Student: What are we looking at here?
Target: MIWLMDDSAVVGRGSRRVGRGGRQRDDTRDADILDATLEVLAEVGYERMTMNAVAARAHAGKATVYRRWESKPQLVLDAFRHMGRTAKIEQPPDTGSLREDLRAMFKPGAIEEKQRKLSVTKGLLSMASQDLEVAEITNAVCIEPWASAFREMIDRAIARGEMADDVDLNMLSRLIPSLAAYRALVEGKSVDRPFLLDMVDKLLLPAAGVAPPVSD
Starting binder: MEEAIDRFYRFMFGKEPKKVEEMSNSELIALFEPAVFTAAVRVAQGEPPEKYIKAVDKLLEELAKRR

A model of the two together, with the target as the first chain:
């Protein structure tokens, strides 16, 4: 039930990674089909998405799609793996203050990308039991990109003496990504900048032992 | 019936749960992910999520007190 404790762990053996190594022309078309899958999934949801609709969106032949993916669940899973390979946040903000670094992180483009990833993740969760691969992909798509950036910013805050190092860094860095997932996937509400800034000031900084700025 | 937080605590830490008020910040934060993930799966599959929503709410309330 918990993300990593399901005994169904032997999914994704190497034989299922079609297209690695020798995949020149097909990789470009595969990426287009996977992007179209994510677009269709966001528009109509998992239940109403069809492989034919994806083929039409991607301007690909139906046979091409079916030859590469045996089923709708496999297509969706690969689309999410493709999305999870999204580039890390390579240069997290570095302003000299944890609070200002976190605030600078929430640029409109970053929020829009997060909202898109959360919007399509419902489809992934609806298609499968809580097996290990689904949990790992959900983490890679929805949690780890922001958590990785937050870990860097928190590490710097510790190094400059802004906060103590007696709180679990990895767990603290995952708090806001988890709250964003909750807001979008459970409450059905928008994840926007005011919400994210509230979570920084009201939850993350107090949990880190960092005093909020003097105000009010 | 056993509360969801107690079940997650046993699973994550391998010991009997303490009161939420007695948990460290690290323990509270560690329990968010399984509670959120389970609630999200329940919602996505059309199953009742309320048990896990209550767990998330209780964890948030406790963290909010820790100013």
């Amino acid at each position: 039930m918990i993300w990593l404790m399901d005994d169904s762990a032997v999914v994704g053996r190497g034989s299922r990674r079609v297209g690695r190594g020798g995949r020149q022309r097909d990789d470009t078309r595969d990426a287009d089909i996977l992007d179209a899958t994510l677009e269709v999934l966001a528009e109509v949801g998992y239940e109403r998405m069809t492989m034919n609709a994806v083929a039409a969106r991607a301007h690909a032949g139906k046979a091409t799609v079916y030859r590469r993916w045996e089923s709708k669940p496999q297509l969706v899973l690969d689309a999410f793996r493709h999305m999870g390979r999204t580039a890390k946040i390579e240069q997290p903000p570095d302003t000299g203050s944890l609070r200002e670094d976190l605030r600078a992180m929430f640029k409109p483009g970053a929020i829009e990308e997060k909202q898109r990833k959360l919007s399509v993740t419902k489809g992934l969760l609806s298609m499968a039991s809580q097996d290990l691969e689904v949990a790992e992909i959900t983490n890679a798509v929805c949690i780890e990109p922001w958590a990785s950036a937050f870990r860097e910013m928190i590490d710097r805050a510790i190094a400059r003496g802004e906060m103590a190092d007696d709180v679990d860094l990895n767990m603290l860095s995952r708090l806001i990504p988890s709250l964003a997932a909750y807001r979008a996937l459970v409450e059905g509400k928008s994840v926007d900048r005011p919400f994210l800034l509230d979570m920084v000031d009201k939850l993350l900084l107090p949990a880190a032992g960092v005093a909020p700025p003097v105000s009010d | 019936m056993e509360e969801a937080i107690d079940r997650f605590y046993r699973f994550m830490f391998g010991k009997e749960p303490k009161k939420v008020e007695e948990m460290s910040n690290s323990e509270l934060i560690a329990l968010f992910e399984p509670a959120v993930f389970t609630a999200a799966v329940r919602v996505a599959q059309g199953e009742p999520p309320e048990k896990y929503i209550k767990a998330v709410d209780k964890l948030l309330e406790e963290l909010a007190k820790r100013r």

Tutor: The target is a DNA-binding transcriptional regulator of the AcrR family from Streptomyces, possibly just one domain of it. The binder is a 67-residue minibinder. Every structure and every effect on binding we discuss comes from computation, not from a laboratory test.

Student: What does the site look like?

Tutor: Mostly helical and mostly nonpolar. The target offers Trp3, Leu125, Met171, Leu175, Leu179, Tyr182, Leu185 and Val186, with a positive charge at Arg174 and a negative one at Glu187. The binder's second helix, roughly residues 26 to 45, lies along much of this surface, and its third helix adds contacts near Tyr182. In the starting model, binder Glu33 forms a salt bridge with target Arg174.

Student: Take the mutant with p.Ala4Phe and p.Val41Ile. Ala4 has no lasting target contact, and Val41 sits against target Gln130. Does the pair hurt or help binding?

Tutor: It helps, by prediction, so this mutant becomes the template. Phe4 still touches nothing, while Ile41 lies lightly against Leu125 and Ala128. Further along, the backbone of binder Ile53 now hydrogen-bonds to Tyr182, as does Asp57. The larger nonpolar Ile41 may suit Leu125, but the two mutations aren't separated.

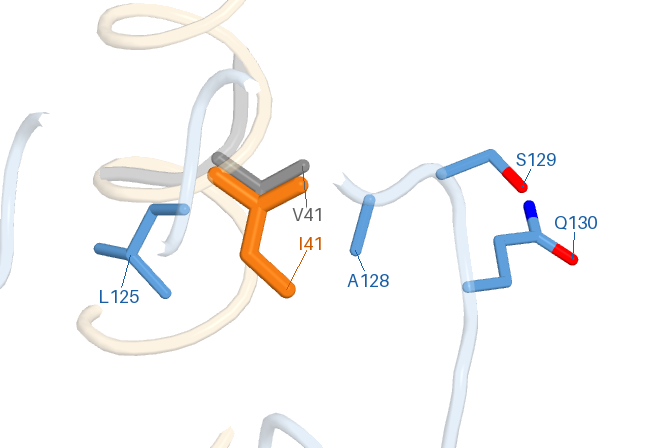
Close-up of p.Val41Ile near target Leu125, Ala128, Ser129 and Gln130, with the old side chain gray, the new one orange and the target blue. Dashes in these pictures mark polar contacts in a single prediction; the description keeps to bonds found in a majority of the models.

Student: Next is p.Val43Ala. Val43, on helix 2, lightly touches target Leu185 and Val186. Could the mutation weaken the interaction?

Tutor: Yes, it likely weakens it, and by a lot in the model. The template stays. Ala43 can't be placed with confidence at the interface. Alanine is still nonpolar but smaller, so the likely loss is bulk beside two nonpolar target residues.

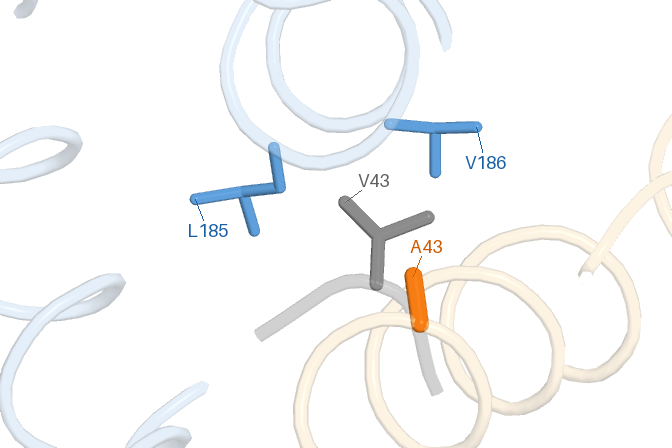
Close-up of p.Val43Ala with target Leu185 and Val186.

Student: Your verdict on p.Arg67Tyr, then? Arg67 is at the binder's tail end, against target Pro206.

Tutor: Neither a help nor a hindrance, by prediction, and the template is kept. Tyr67 still rests on Pro206 and reaches Ala207 too. Either side chain probably offers enough surface to cover the proline.

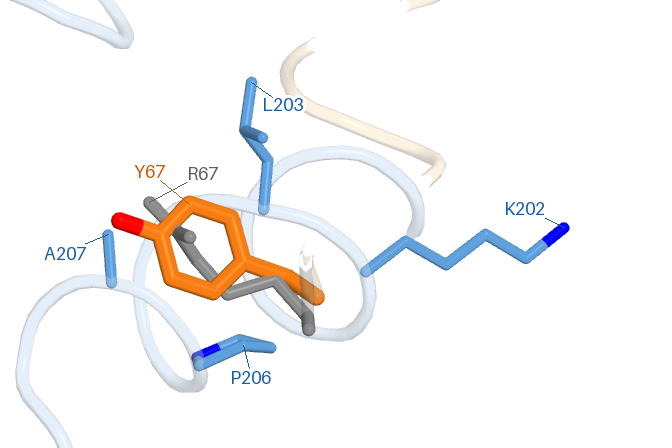
Close-up of p.Arg67Tyr with target Lys202, Leu203, Pro206 and Ala207.

Student: Now p.Arg42Gln with p.Tyr52Glu. Arg42 makes no lasting contact, and Tyr52, on helix 3, brushes target Val186. Help or hurt?

Tutor: The pair is predicted to hurt badly, so it's dropped. Neither new side chain holds a target contact, and Ile53 loses its backbone hydrogen bond to Tyr182. Putting a charged glutamate in place of an aromatic ring near Val186 is a plausible cause, though Arg42Gln could contribute.

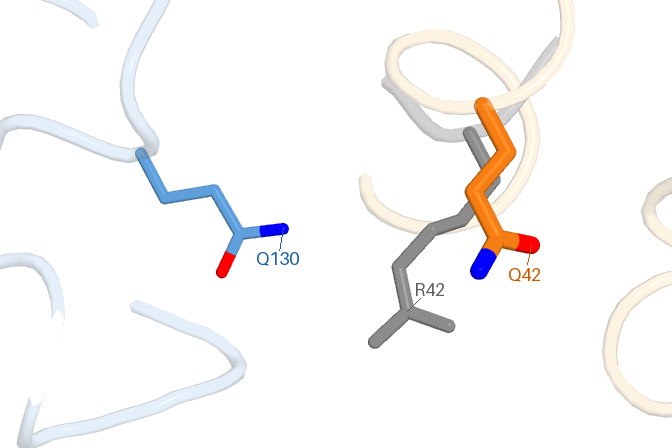
Close-up of p.Arg42Gln with target Gln130.

Student: Could p.Val56Ile weaken the interaction? Val56 is on helix 3, against target Tyr182.

Tutor: Unlikely; it is predicted to strengthen it, and the mutation joins the template. Ile56 keeps the Tyr182 contact. Elsewhere Glu33 gains a hydrogen bond to target Ser178, Phe37 reaches Ala181 and Leu63 reaches Leu203. The extra nonpolar bulk probably fills the space by Tyr182 better.

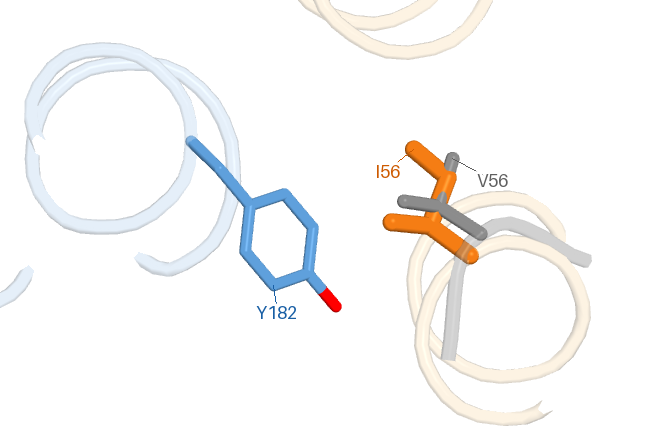
Close-up of p.Val56Ile with target Tyr182.

Student: What's your verdict on p.Ser26Thr, p.Ile41Val and p.Ile53Val together? Ser26 grazes target Met171, Ile41 lightly touches Trp3, Leu4 and Leu125, and Ile53 has its backbone bond to Tyr182 and lies against Glu187.

Tutor: Neither, really; predicted binding is about the same, and the template stands. Thr26 sits more firmly on Met171, but Val41 keeps only a light touch on Leu125. Val53 keeps the backbone bond and loses Glu187. Small gains and losses may cancel out.

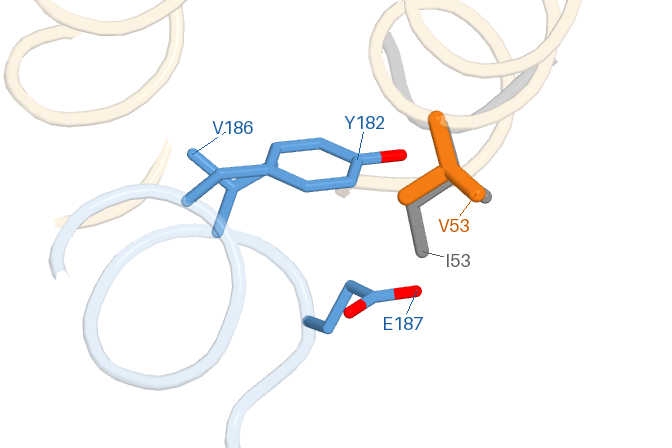
Close-up of p.Ile53Val with target Tyr182, Val186 and Glu187.

Student: Position 43 comes up again: p.Val43Arg, with p.Ala64Thr. Val43 touches Leu185 lightly, and Ala64 grazes target Lys202 and Leu203. Does this help or hurt?

Tutor: It hurts, with a large predicted loss, and isn't carried forward. Arg43's side chain hydrogen-bonds to the backbone of Val186, and Thr64 rests on Leu203, yet the whole binder shifts and Ile53 loses its bond to Tyr182. A long, charged side chain probably fits poorly in this nonpolar spot, though Ala64Thr isn't ruled out.

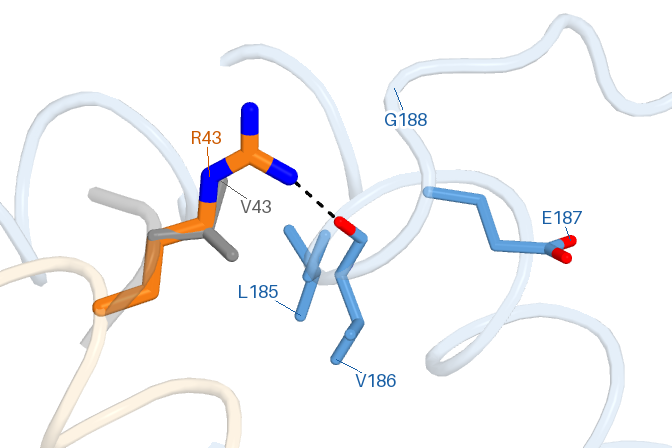
Close-up of p.Val43Arg with target Leu185, Val186, Glu187 and Gly188.

Student: Could p.Glu3Ser, p.Arg7His and p.Phe32Met weaken the interaction? Glu3 touches nothing steadily, Arg7 brushes target Met5, and Phe32 lies on Leu175, Ser178 and Leu179.

Tutor: Unlikely; together they are predicted to strengthen it, and all three enter the template. Ser3 and His7 make no lasting contact. Met32 keeps Leu175 and Leu179, and binder Met12 now reaches Ile2, while Glu33 loses Ser178. Methionine's flexible, nonpolar chain may suit the two leucines, but the credit can't be assigned.

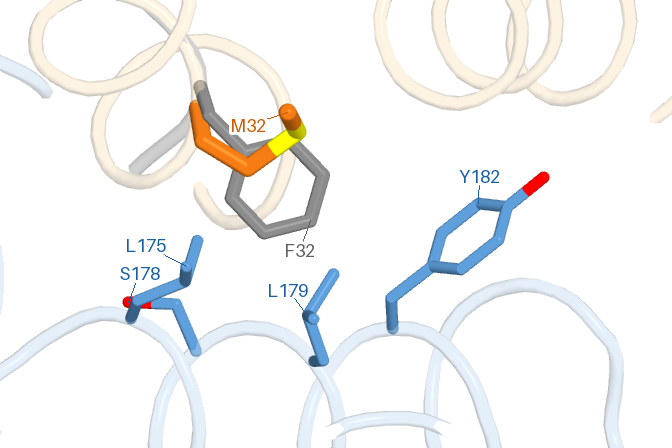
Close-up of p.Phe32Met with target Leu175, Ser178, Leu179 and Tyr182.

Student: And your verdict on p.Ala44Ser, p.Tyr52Val and p.Asp57Ile? Ala44 lies on target Leu125 and Ser126, Tyr52 brushes Val186, and Asp57 hydrogen-bonds to Tyr182, though it sits near the like charge of Glu187.

Tutor: A hindrance, and a severe one by prediction; the template is unchanged. None of the three new residues has a reliable position against the target. Isoleucine can't replace Asp57's side-chain hydrogen bond, which may be part of the cost, but the mutations aren't separated.

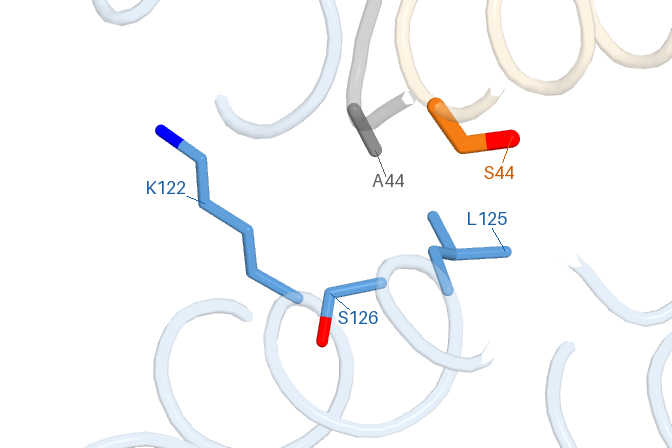
Close-up of p.Ala44Ser with target Lys122, Leu125 and Ser126.

Student: How about p.Phe8Lys, p.Glu33Arg and p.Phe37Leu? Phe8 sits on target Trp3. Glu33 also meets Trp3 and pairs with Arg174. Phe37 touches Trp3, Thr138, Ile143 and Ala181.

Tutor: They hurt, and the predicted drop is large, so the template stays. The model no longer docks these residues with confidence. Arg33 would face Arg174, positive against positive, which is one likely problem among three changes.

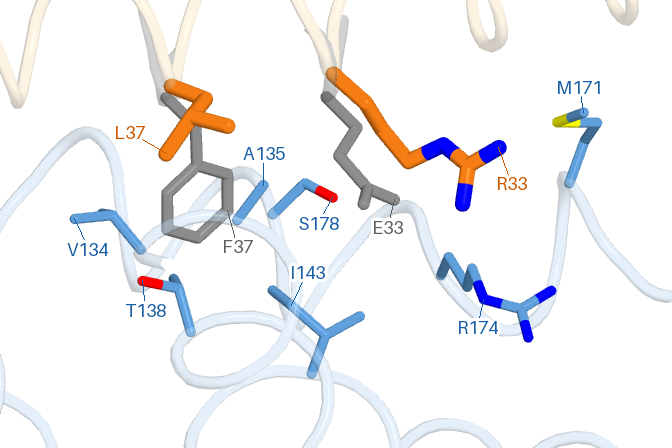
Close-up of p.Phe37Leu and p.Glu33Arg with target Val134, Ala135, Thr138, Ile143, Met171, Arg174 and Ser178.

Student: Could p.Phe37Val, p.Ala40Leu and p.Ile41Gln weaken binding? Phe37 has the contacts you've just heard, Ala40 lies on target Leu185, and Ile41 on Trp3, Leu125 and Gln130.

Tutor: Yes, they likely weaken it greatly, and they're set aside. No dependable contacts remain at the three positions. Valine is much smaller than phenylalanine and glutamine is polar, so lost nonpolar contact is a fair guess, with no way to rank the three.

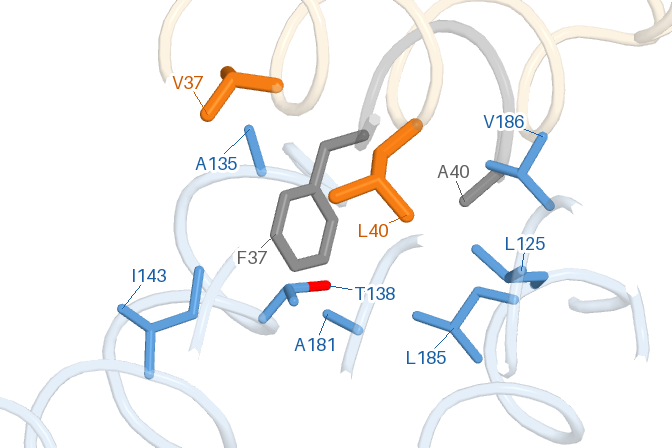
Close-up of p.Ala40Leu and p.Phe37Val with target Leu125, Ala135, Thr138, Ile143, Ala181, Leu185 and Val186.

Student: Your verdict on p.Ser26Trp with p.Ala39Leu? Ser26 grazes target Met171, and Ala39 lies on Val186.

Tutor: A hindrance, again large in the prediction, so the template holds. Neither Trp26 nor Leu39 settles into a trustworthy position. Both are much bigger than what they replace, so crowding is the likeliest reason, from either or both.

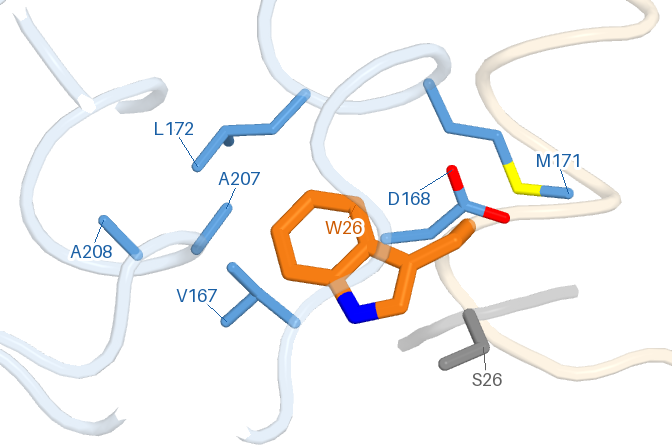
Close-up of p.Ser26Trp with target Val167, Asp168, Met171, Leu172, Ala207 and Ala208.

Student: Then p.Glu33Arg, p.Ile56Val and p.Arg67Lys. Glu33 pairs with Arg174, Ile56 lies on Tyr182, and Arg67 brushes Pro206. Help or hurt?

Tutor: Hurt, by a wide predicted margin; the template remains. The three new residues have no reliable pose. Like charges at Arg33 and Arg174 are again a likely factor, but this mutant also gives up Ile56's extra bulk.

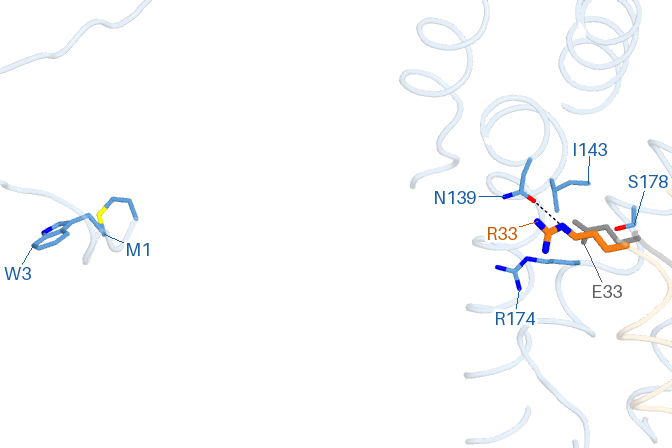
Close-up of p.Glu33Arg with target Met1, Trp3, Asn139, Ile143, Arg174 and Ser178.

Student: Could p.Arg42Tyr and p.Ile53Val weaken the interaction? Arg42 now lightly touches target Asp6, and Ile53 has its backbone bond to Tyr182 and its contact with Glu187.

Tutor: Yes, the model expects weaker binding, though not a collapse, and the template is kept. Tyr42 holds no contact, and Val53 only skims Tyr182 and Val186, without the backbone bond. Met32 also leaves Leu175 and Leu179. Losing a positive charge near Asp6 may matter, but the pair can't be split.

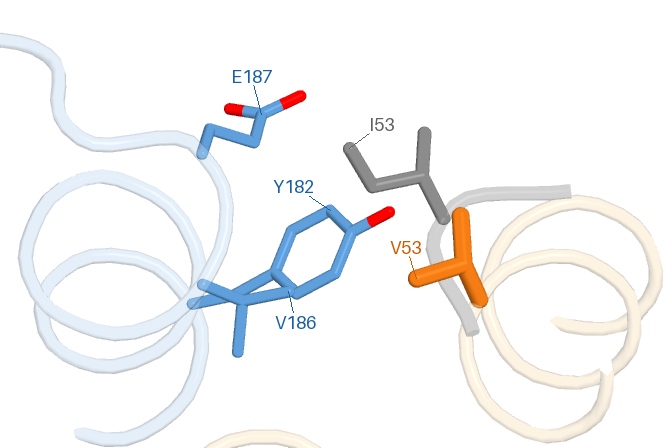
Close-up of p.Ile53Val with target Tyr182, Val186 and Glu187.

Student: And p.Pro34Val? Pro34 is on helix 2, against target Ile2 and Trp3. Help, hindrance, or neither?

Tutor: A hindrance, and a large one by prediction, so it's rejected. Val34 loses both contacts, Met12 leaves Ile2 and Phe37 leaves Ala181. Valine is nonpolar too, so greasiness alone isn't enough here; proline's rigid ring may be what suits this spot.

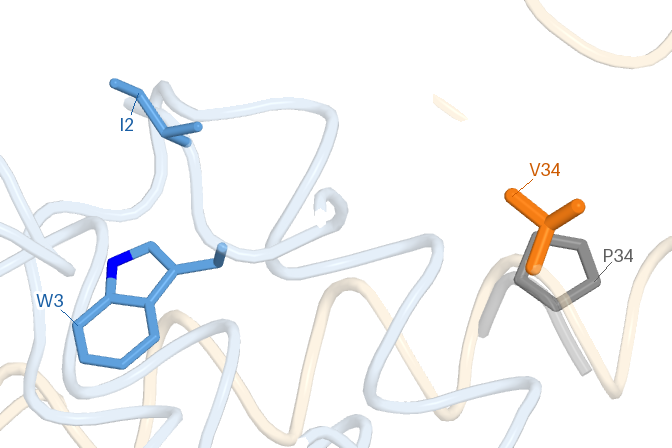
Close-up of p.Pro34Val with target Ile2 and Trp3.

Student: So which design finishes on top?

Tutor: The template that gained p.Glu3Ser, p.Arg7His and p.Phe32Met, on top of p.Ala4Phe, p.Val41Ile and p.Val56Ile. It is predicted to bind far better than the starting design.
Final binder: MESFIDHFYRFMFGKEPKKVEEMSNSELIALMEPAVFTAAIRVAQGEPPEKYIKAIDKLLEELAKRR

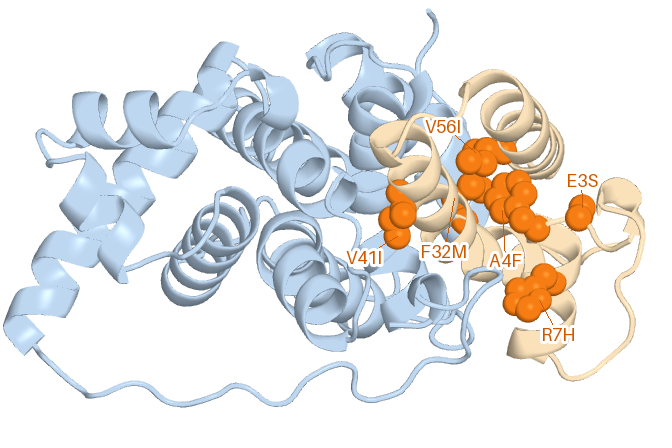
The whole final complex, with the target pale blue, the binder pale orange and the side chains that differ from the start as orange spheres.

Student: What does this target want from a binder?

Tutor: The predictions favor a nonpolar second helix with well-chosen sizes. The clearest evidence comes from single mutations: keep Pro34 against Ile2 and Trp3, keep Val43 by Leu185 and Val186, and prefer isoleucine to valine at 56, against Tyr182.

Student: And where mutations come together?

Tutor: There the lessons are more tentative. Phe37 looks worth keeping, since both mutants that shrink it fail. Position 33 seems to want a negative charge for Arg174, as both arginine mutants fail. Position 32 accepts methionine, and 41 looks best nonpolar. Alanines 39, 40 and 44 lie close to the target and are safest left small. On helix 3, Asp57 offers Tyr182 a hydrogen bond, and Tyr52 looks safer kept.

Student: Where is there freedom?

Tutor: Position 67 takes tyrosine with little predicted change. Threonine at 26 and valine at 53 appear in a mutant that holds steady, though valine at 53 also appears in a weaker one. What to avoid is a positive charge facing Arg174, polar or charged groups in the nonpolar strip, and bulky side chains where the helices sit close.